# Antibody Fv designs against a Bdellovibrionales Hpt domain-containing protein

The target is an Hpt domain-containing protein from a Bdellovibrionales bacterium: MGDRLSFDRESFMSLIEGDKELFLSLLSLFEDDWPQLVEKIRTGLQKGDKQTVEAMAHRLKGNLRNFYANQAAQLAQQLEDSGKKGELDGKEPILNDLVVLLNQVQADLRLFLKEMN

The starting Fv, numbered sequentially along each chain, is: VH: DVQLQESGPSLVKPSQTLSLTCSVTGDSVSNDLWSWIRKFPGNRLEYMGYVLFLGGTGYNPSLKSRISITRDTSKNQYYLDLNSVTTEDTATYYCANDDLEYWGQGTLVTVSA VL: DIVLTQSPATLSVTPGNSVSLSCRASQSIYNFLHWYQQKSHESPRLLIKYASDLESGIPSRFSGSGSGTDFTLSINSVETEDFGMYFCQQSIYQHLTFGGGTKLEIK

The predicted pose of the binder on its target:
Amino acid sequence: MGDRLSFDRESFMSLIEGDKELFLSLLSLFEDDWPQLVEKIRTGLQKGDKQTVEAMAHRLKGNLRNFYANQAAQLAQQLEDSGKKGELDGKEPILNDLVVLLNQVQADLRLFLKEMN
Amino acid sequence: DVQLQESGPSLVKPSQTLSLTCSVTGDSVSNDLWSWIRKFPGNRLEYMGYVLFLGGTGYNPSLKSRISITRDTSKNQYYLDLNSVTTEDTATYYCANDDLEYWGQGTLVTVSA
Amino acid sequence: DIVLTQSPATLSVTPGNSVSLSCRASQSIYNFLHWYQQKSHESPRLLIKYASDLESGIPSRFSGSGSGTDFTLSINSVETEDFGMYFCQQSIYQHLTFGGGTKLEIK
């Protein structure tokens, strides 16, 4: 995935209405949560646990949509769909691409928070 | 199964606000992204926008000054308000879930004096 | 915004023949291209997700292919129930967009 947009700054600023404390709270929860969700998805893909893949991908998708990170959210959607259908073979590359986007989203959110000072 | 149903007026006068309701069953509007789409005469589809679980929205830029999408989690409904309508807003309006797998039946809204 | 260009605009076919419908994106959308069918007086029906993944309950005569910017929906041995509009839709970029549609009609 070469041409990625991290998140929509304008839309996210509209959601939080300039509330830096809300932003910090959402970012802190995201940073604490997404690495664990990724590892649960990876384990689920490896062990054939479709319910965990579906549930954890769904949660990750929701988190990403709150930041308006549509591209990352669409990769999470694809993993959620895989879990829903039980079609888990060959899906780890999608998760690996998602991890790249998650790191980019996190870095860009931290930069944006710093810019609000 | 998720089911969606549009409701609202079928006729709206120019310059008024078009207001539609989507009633959702089989899922919660608080847990997902919920969309409005419309189909014009001549079969062109236009994605209008969405509302998220925190109440955030995303709107088609062509509509951004006129559109509002809101929700009421206690009624499990979400809403479309389109202000200052003209005859160019005559269309069939659909509500749909986040991956556009489930659609309502559609409601034709005619804008006419 | 991502423009999806569908061709042809209208395709006339005798039942039993096979057809292909084209969708081209103005820039790469990877495999995030989905196909819908809409018959008269019905809501759009999802046929294919992610360029090639056939949805449950959709007949196997439907198939999809492509990635990047060029996508194809194929219908082997068209049946009378297949006539109607076909739309492509992309989901990877904000402001989800639809193609202009291809009308499949009886010859």

All structures and effects described here are computed predictions, and none has been checked by experiment.

## Heavy D98Q

Heavy Asp98, in CDR-H3, forms salt bridges with target Lys61 and Arg65. Glutamine here is predicted to be strongly deleterious. The complex no longer has a reliable modelled arrangement, suggesting that the negative charge anchors the antibody against these basic residues.

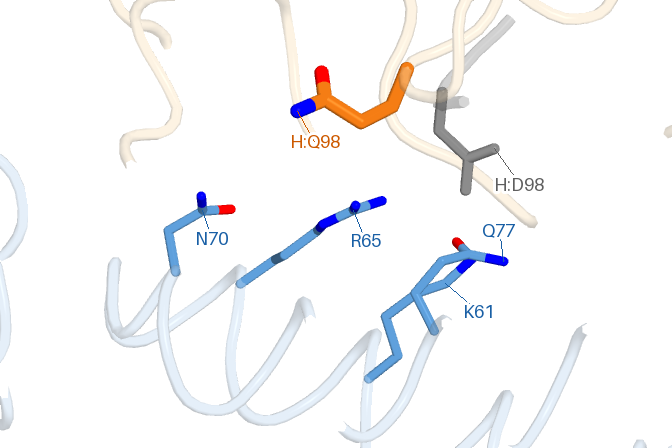
Heavy D98Q near target Lys61 and Arg65, with the old side chain gray, the new one orange and target residues blue. Here and below, any dashes link polar atoms that lie close in one sampled model; the text goes by what most predictions agree on, which may be fewer bonds.

## Light Y93H

Light Tyr93, in CDR-L3, grazes target Asn70 and Gln71. The mutation is predicted to be neutral. Histidine still brushes Asn70, and despite some contact changes elsewhere, this peripheral side chain seems to contribute little.

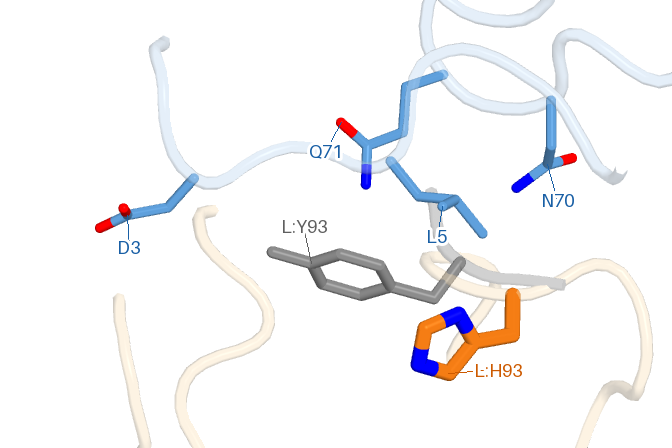
Light Y93H beside target Asn70 and Gln71.

## Heavy Y50N

Heavy Tyr50, in CDR-H2, rests against target Tyr68. The predicted effect of asparagine is deleterious. It makes no lasting target contact, probably because it is too short to replace the packing of one ring against another.

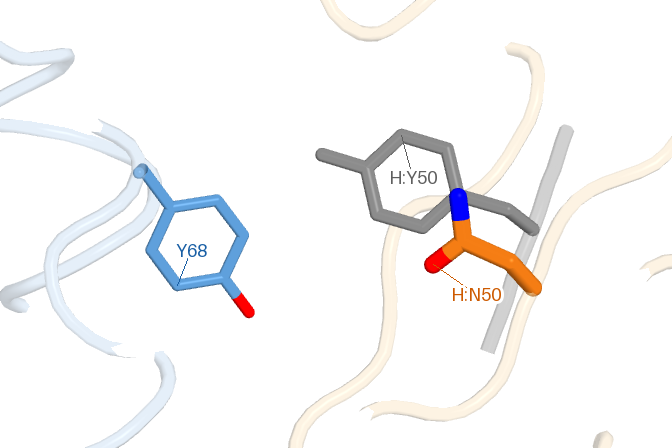
Heavy Y50N with target Tyr68.

## Heavy L54W

Heavy Leu54, also in CDR-H2, lies against target Asn66. Tryptophan is predicted to be deleterious. It reaches target Leu15 and hydrogen-bonds to Asn66, but heavy Leu52 loses target Tyr68, so the larger ring may disturb how the loop sits.

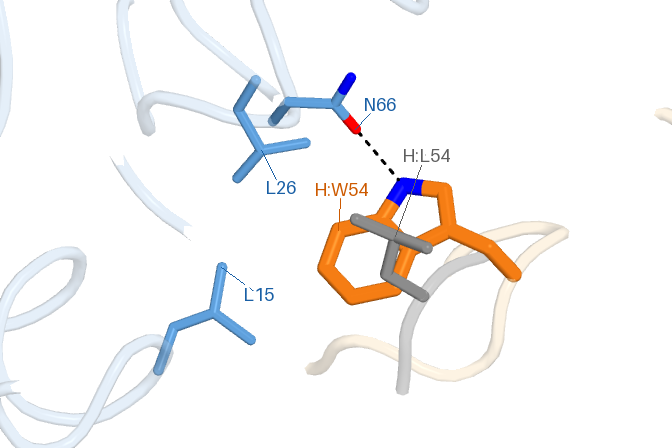
Heavy L54W among target Leu15, Leu26 and Asn66.

## Heavy N31D

In CDR-H1, heavy Asn31 makes only glancing contact with target His58. The prediction for aspartate is neutral. It gains a hydrogen bond to His58, which may be worth little at an edge where water can compete.

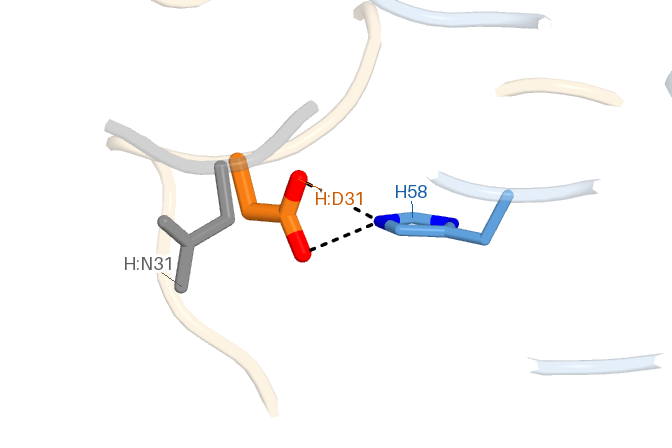
Heavy N31D next to target His58.

## Heavy Y50R

This design returns to heavy Tyr50 and its contact with target Tyr68. Arginine is predicted to be severely deleterious, leaving the placement of the antibody uncertain. Like asparagine, it removes the aromatic ring, and its positive charge near target Arg65 may add repulsion.

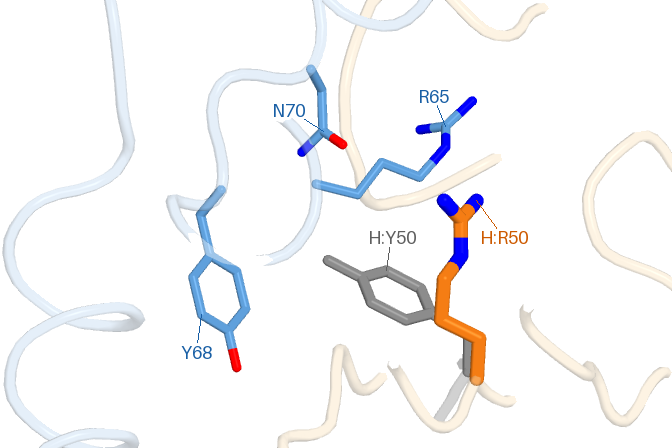
Heavy Y50R near target Arg65, Tyr68 and Asn70.

## Heavy L52N

Heavy Leu52, in CDR-H2, packs against target Arg65 and Tyr68. Replacing it with asparagine is predicted to be beneficial, and this design becomes the parent sequence.

Asn52 hydrogen-bonds to the backbone of target Arg65 and to Asn66, against which it also packs. Its neighbor, heavy Phe53, now lies on target His58 and Arg65 and makes a backbone hydrogen bond to Asn66. A compact amide apparently satisfies the polar groups here while letting the loop settle onto the helix.

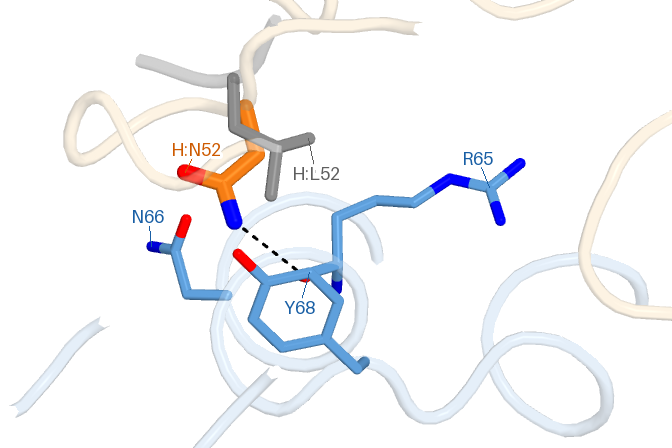
Heavy L52N with target Arg65, Asn66 and Tyr68.

## Light I92W

Light Ile92, in CDR-L3, makes a backbone hydrogen bond to target Asn70 and packs against Gln71 and Gln74. Tryptophan is predicted to be beneficial and joins heavy L52N in the parent sequence. Its partners are unchanged, so they do not explain the gain, though the broad indole may cover the glutamines more fully.

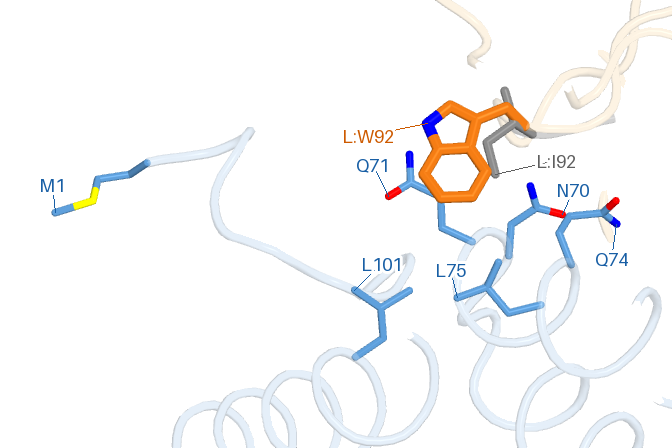
Light I92W near target Asn70, Gln71, Gln74 and Leu75.

## Heavy G56W

Heavy Gly56, in CDR-H2, only skims target Leu15 and Tyr68. This mutation is predicted to be deleterious. Tryptophan reaches a hydrophobic patch of target Phe12, Leu15, Leu22, Leu26 and Tyr68, but heavy Asn52 stops packing on target Asn66, and heavy Tyr102 loses its hydrogen bond to target Lys84. The added bulk may shift the antibody, or the loop may need glycine's backbone freedom.

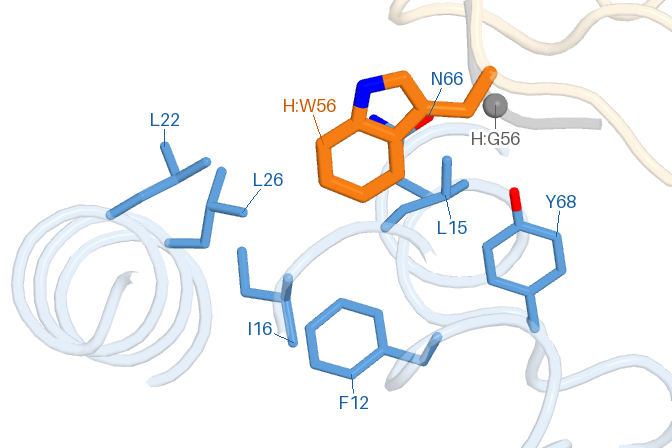
Heavy G56W among target Phe12, Leu15, Leu22, Leu26 and Tyr68.

## Light Q94K

Light Gln94, in CDR-L3, hydrogen-bonds to target Asp8 and packs against Asp8 and Asn70. Lysine is predicted to be neutral. It forms a salt bridge with Asp8 but gives up Asn70, apparently an even trade.

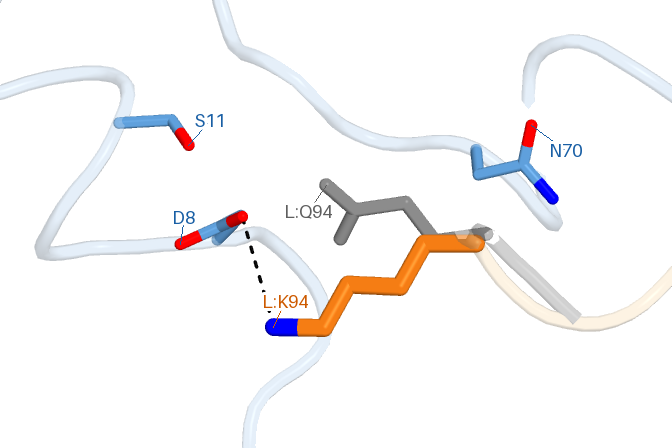
Light Q94K near target Asp8, Ser11 and Asn70.

## Light H95L

The next CDR-L3 residue, light His95, has no persistent target contact. The change to leucine is predicted to be neutral. Leucine also stays clear of the target, and although light Gln94 loses target Asp8, that contact seems dispensable.

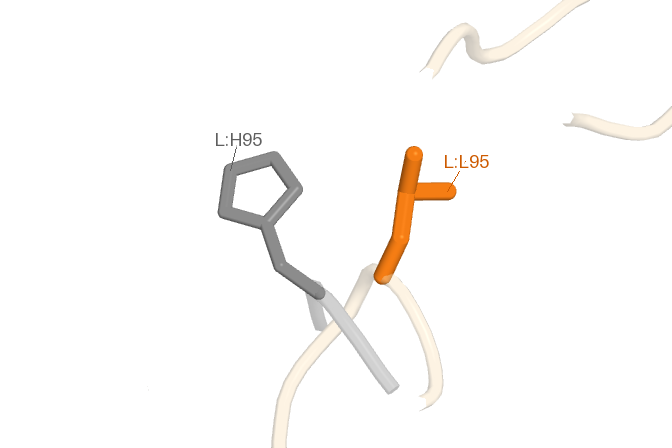
Light H95L, with no target residue close enough to show.

## Heavy L33V

Heavy Leu33, in CDR-H1, sits against target Arg65. Shortening it to valine has a neutral predicted effect. Valine keeps the contact, while heavy Tyr50 takes over from heavy Phe53 against Arg65, suggesting that this packing can rearrange at little cost.

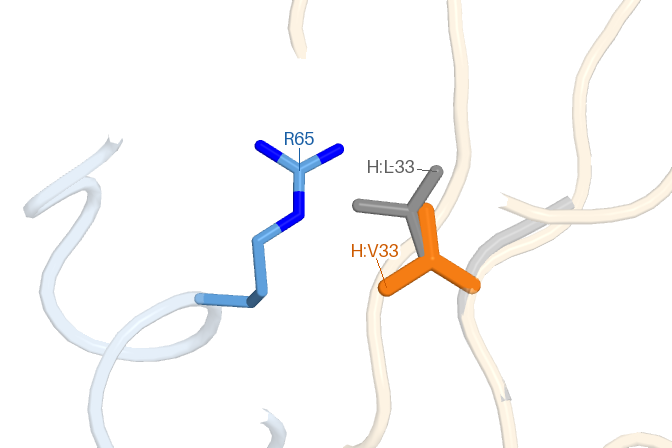
Heavy L33V against target Arg65.

## Heavy N52Y

In the parent sequence, heavy Asn52 hydrogen-bonds to the backbone of target Arg65 and packs against Asn66. Tyrosine is predicted to be deleterious. It bonds instead to the backbone of target Gly62 and lies on Arg65, while heavy Asn31 and Phe53 lose target His58, and heavy Tyr50 loses target Tyr68. The ring is probably too large to leave its neighbors seated.

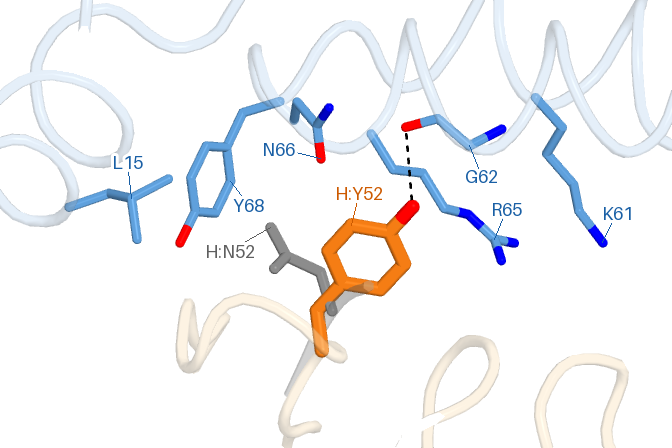
Heavy N52Y near target Gly62, Arg65, Asn66 and Tyr68.

## Heavy L54H

Heavy Leu54 now packs against target Leu26 and Asn66, with a backbone hydrogen bond to Asn66. For histidine, the prediction is strongly deleterious. It packs against and hydrogen-bonds to Asn66 but loses Leu26, and heavy Asn52 and Phe53 lose contacts with Asn66. Taken with the tryptophan result, this suggests that an aliphatic side chain fits here better than a rigid, hydrogen-bonding ring.

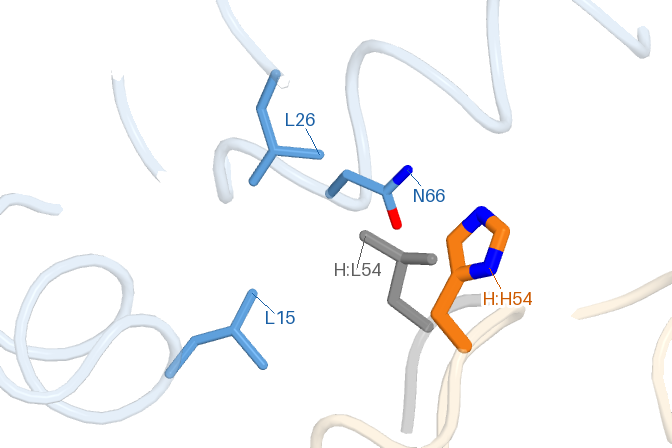
Heavy L54H among target Leu15, Leu26 and Asn66.

## Light F32A

Light Phe32, in CDR-L1, covers target Gln74 and Leu75. Truncation to alanine is predicted to be deleterious. The methyl group scarcely reaches Gln74, and although light Tyr30 picks up target Leu75 and Asp97, those contacts apparently cannot replace the ring's packing.

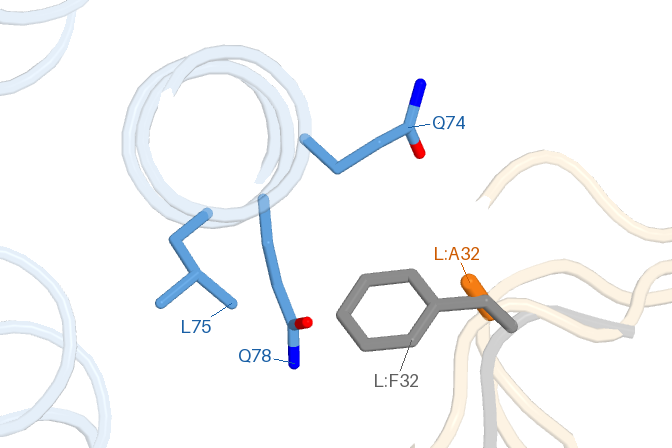
Light F32A near target Gln74, Leu75 and Gln78.

## Heavy N31S

Heavy Asn31 now hydrogen-bonds to target His58 through its backbone. Serine is predicted to be neutral. The bond survives, and as with aspartate, the choice of small polar side chain seems to matter little.

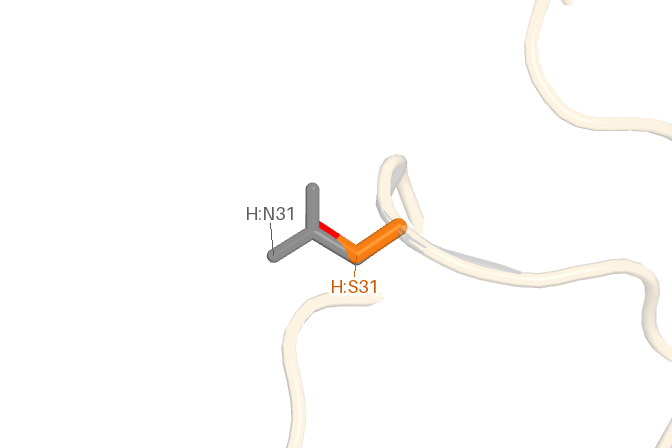
Heavy N31S, with no target residue near enough to be drawn.

## Light Y50P

Light Tyr50, in CDR-L2, packs against target Gln78 and Asp81, hydrogen-bonding to Asp81 and to the backbone of Gln78. Proline is predicted to be deleterious. It barely reaches Gln78, and new hydrogen bonds elsewhere do not compensate. Losing both ring and hydroxyl is the likely cause, perhaps compounded by a more constrained backbone.

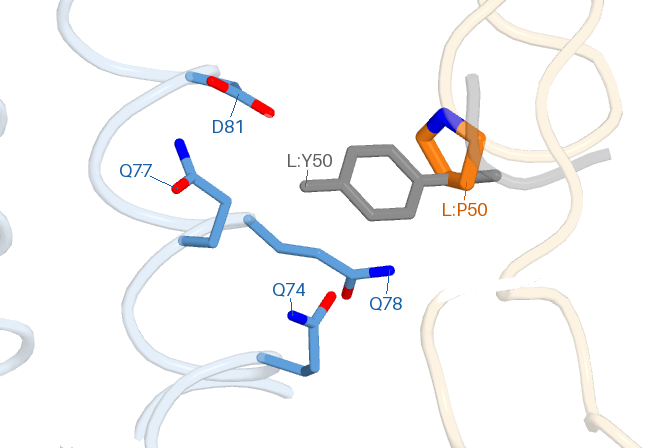
Light Y50P near target Gln78 and Asp81.

## The resulting Fv

The best design carries only heavy L52N and light I92W. It is predicted to be a large improvement on the start, and its interface is modelled with confidence.

Its sequence is: VH: DVQLQESGPSLVKPSQTLSLTCSVTGDSVSNDLWSWIRKFPGNRLEYMGYVNFLGGTGYNPSLKSRISITRDTSKNQYYLDLNSVTTEDTATYYCANDDLEYWGQGTLVTVSA VL: DIVLTQSPATLSVTPGNSVSLSCRASQSIYNFLHWYQQKSHESPRLLIKYASDLESGIPSRFSGSGSGTDFTLSINSVETEDFGMYFCQQSWYQHLTFGGGTKLEIK

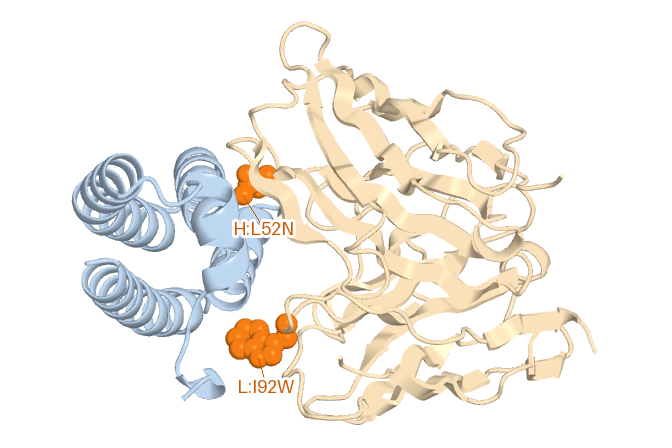
The final complex, with the target pale blue, the antibody pale orange and the mutated side chains as orange spheres.

## What the target wants from a binder

The predictions favor a negative charge at heavy 98, facing target Lys61 and Arg65. Nearby, they favor tyrosine at heavy 50 against target Tyr68, a compact amide at heavy 52 for target Arg65 and Asn66, leucine at heavy 54 against target Leu26, and glycine over tryptophan at heavy 56.

On the light chain, they favor aromatic rings along the target's glutamine-rich helix: Trp92 on target Gln71 and Gln74, Phe32 on target Gln74 and Leu75, and Tyr50 on target Gln78 and Asp81. Modelled salt bridges also join heavy Lys64, heavy Glu101, light Lys49 and light Glu55 to target Glu10, Lys84, Asp81 and Lys85, respectively, though no mutation probes them. Heavy 31 and 33 and light 93 to 95 tolerate the substitutions tried, without gain.

The predictions argue against neutralizing heavy Asp98, removing the rings at heavy 50, light 32 or light 50, and introducing rings at heavy 52, 54 or 56. In CDR-H2, a new contact appears to help only when the rest of the loop stays seated on the target.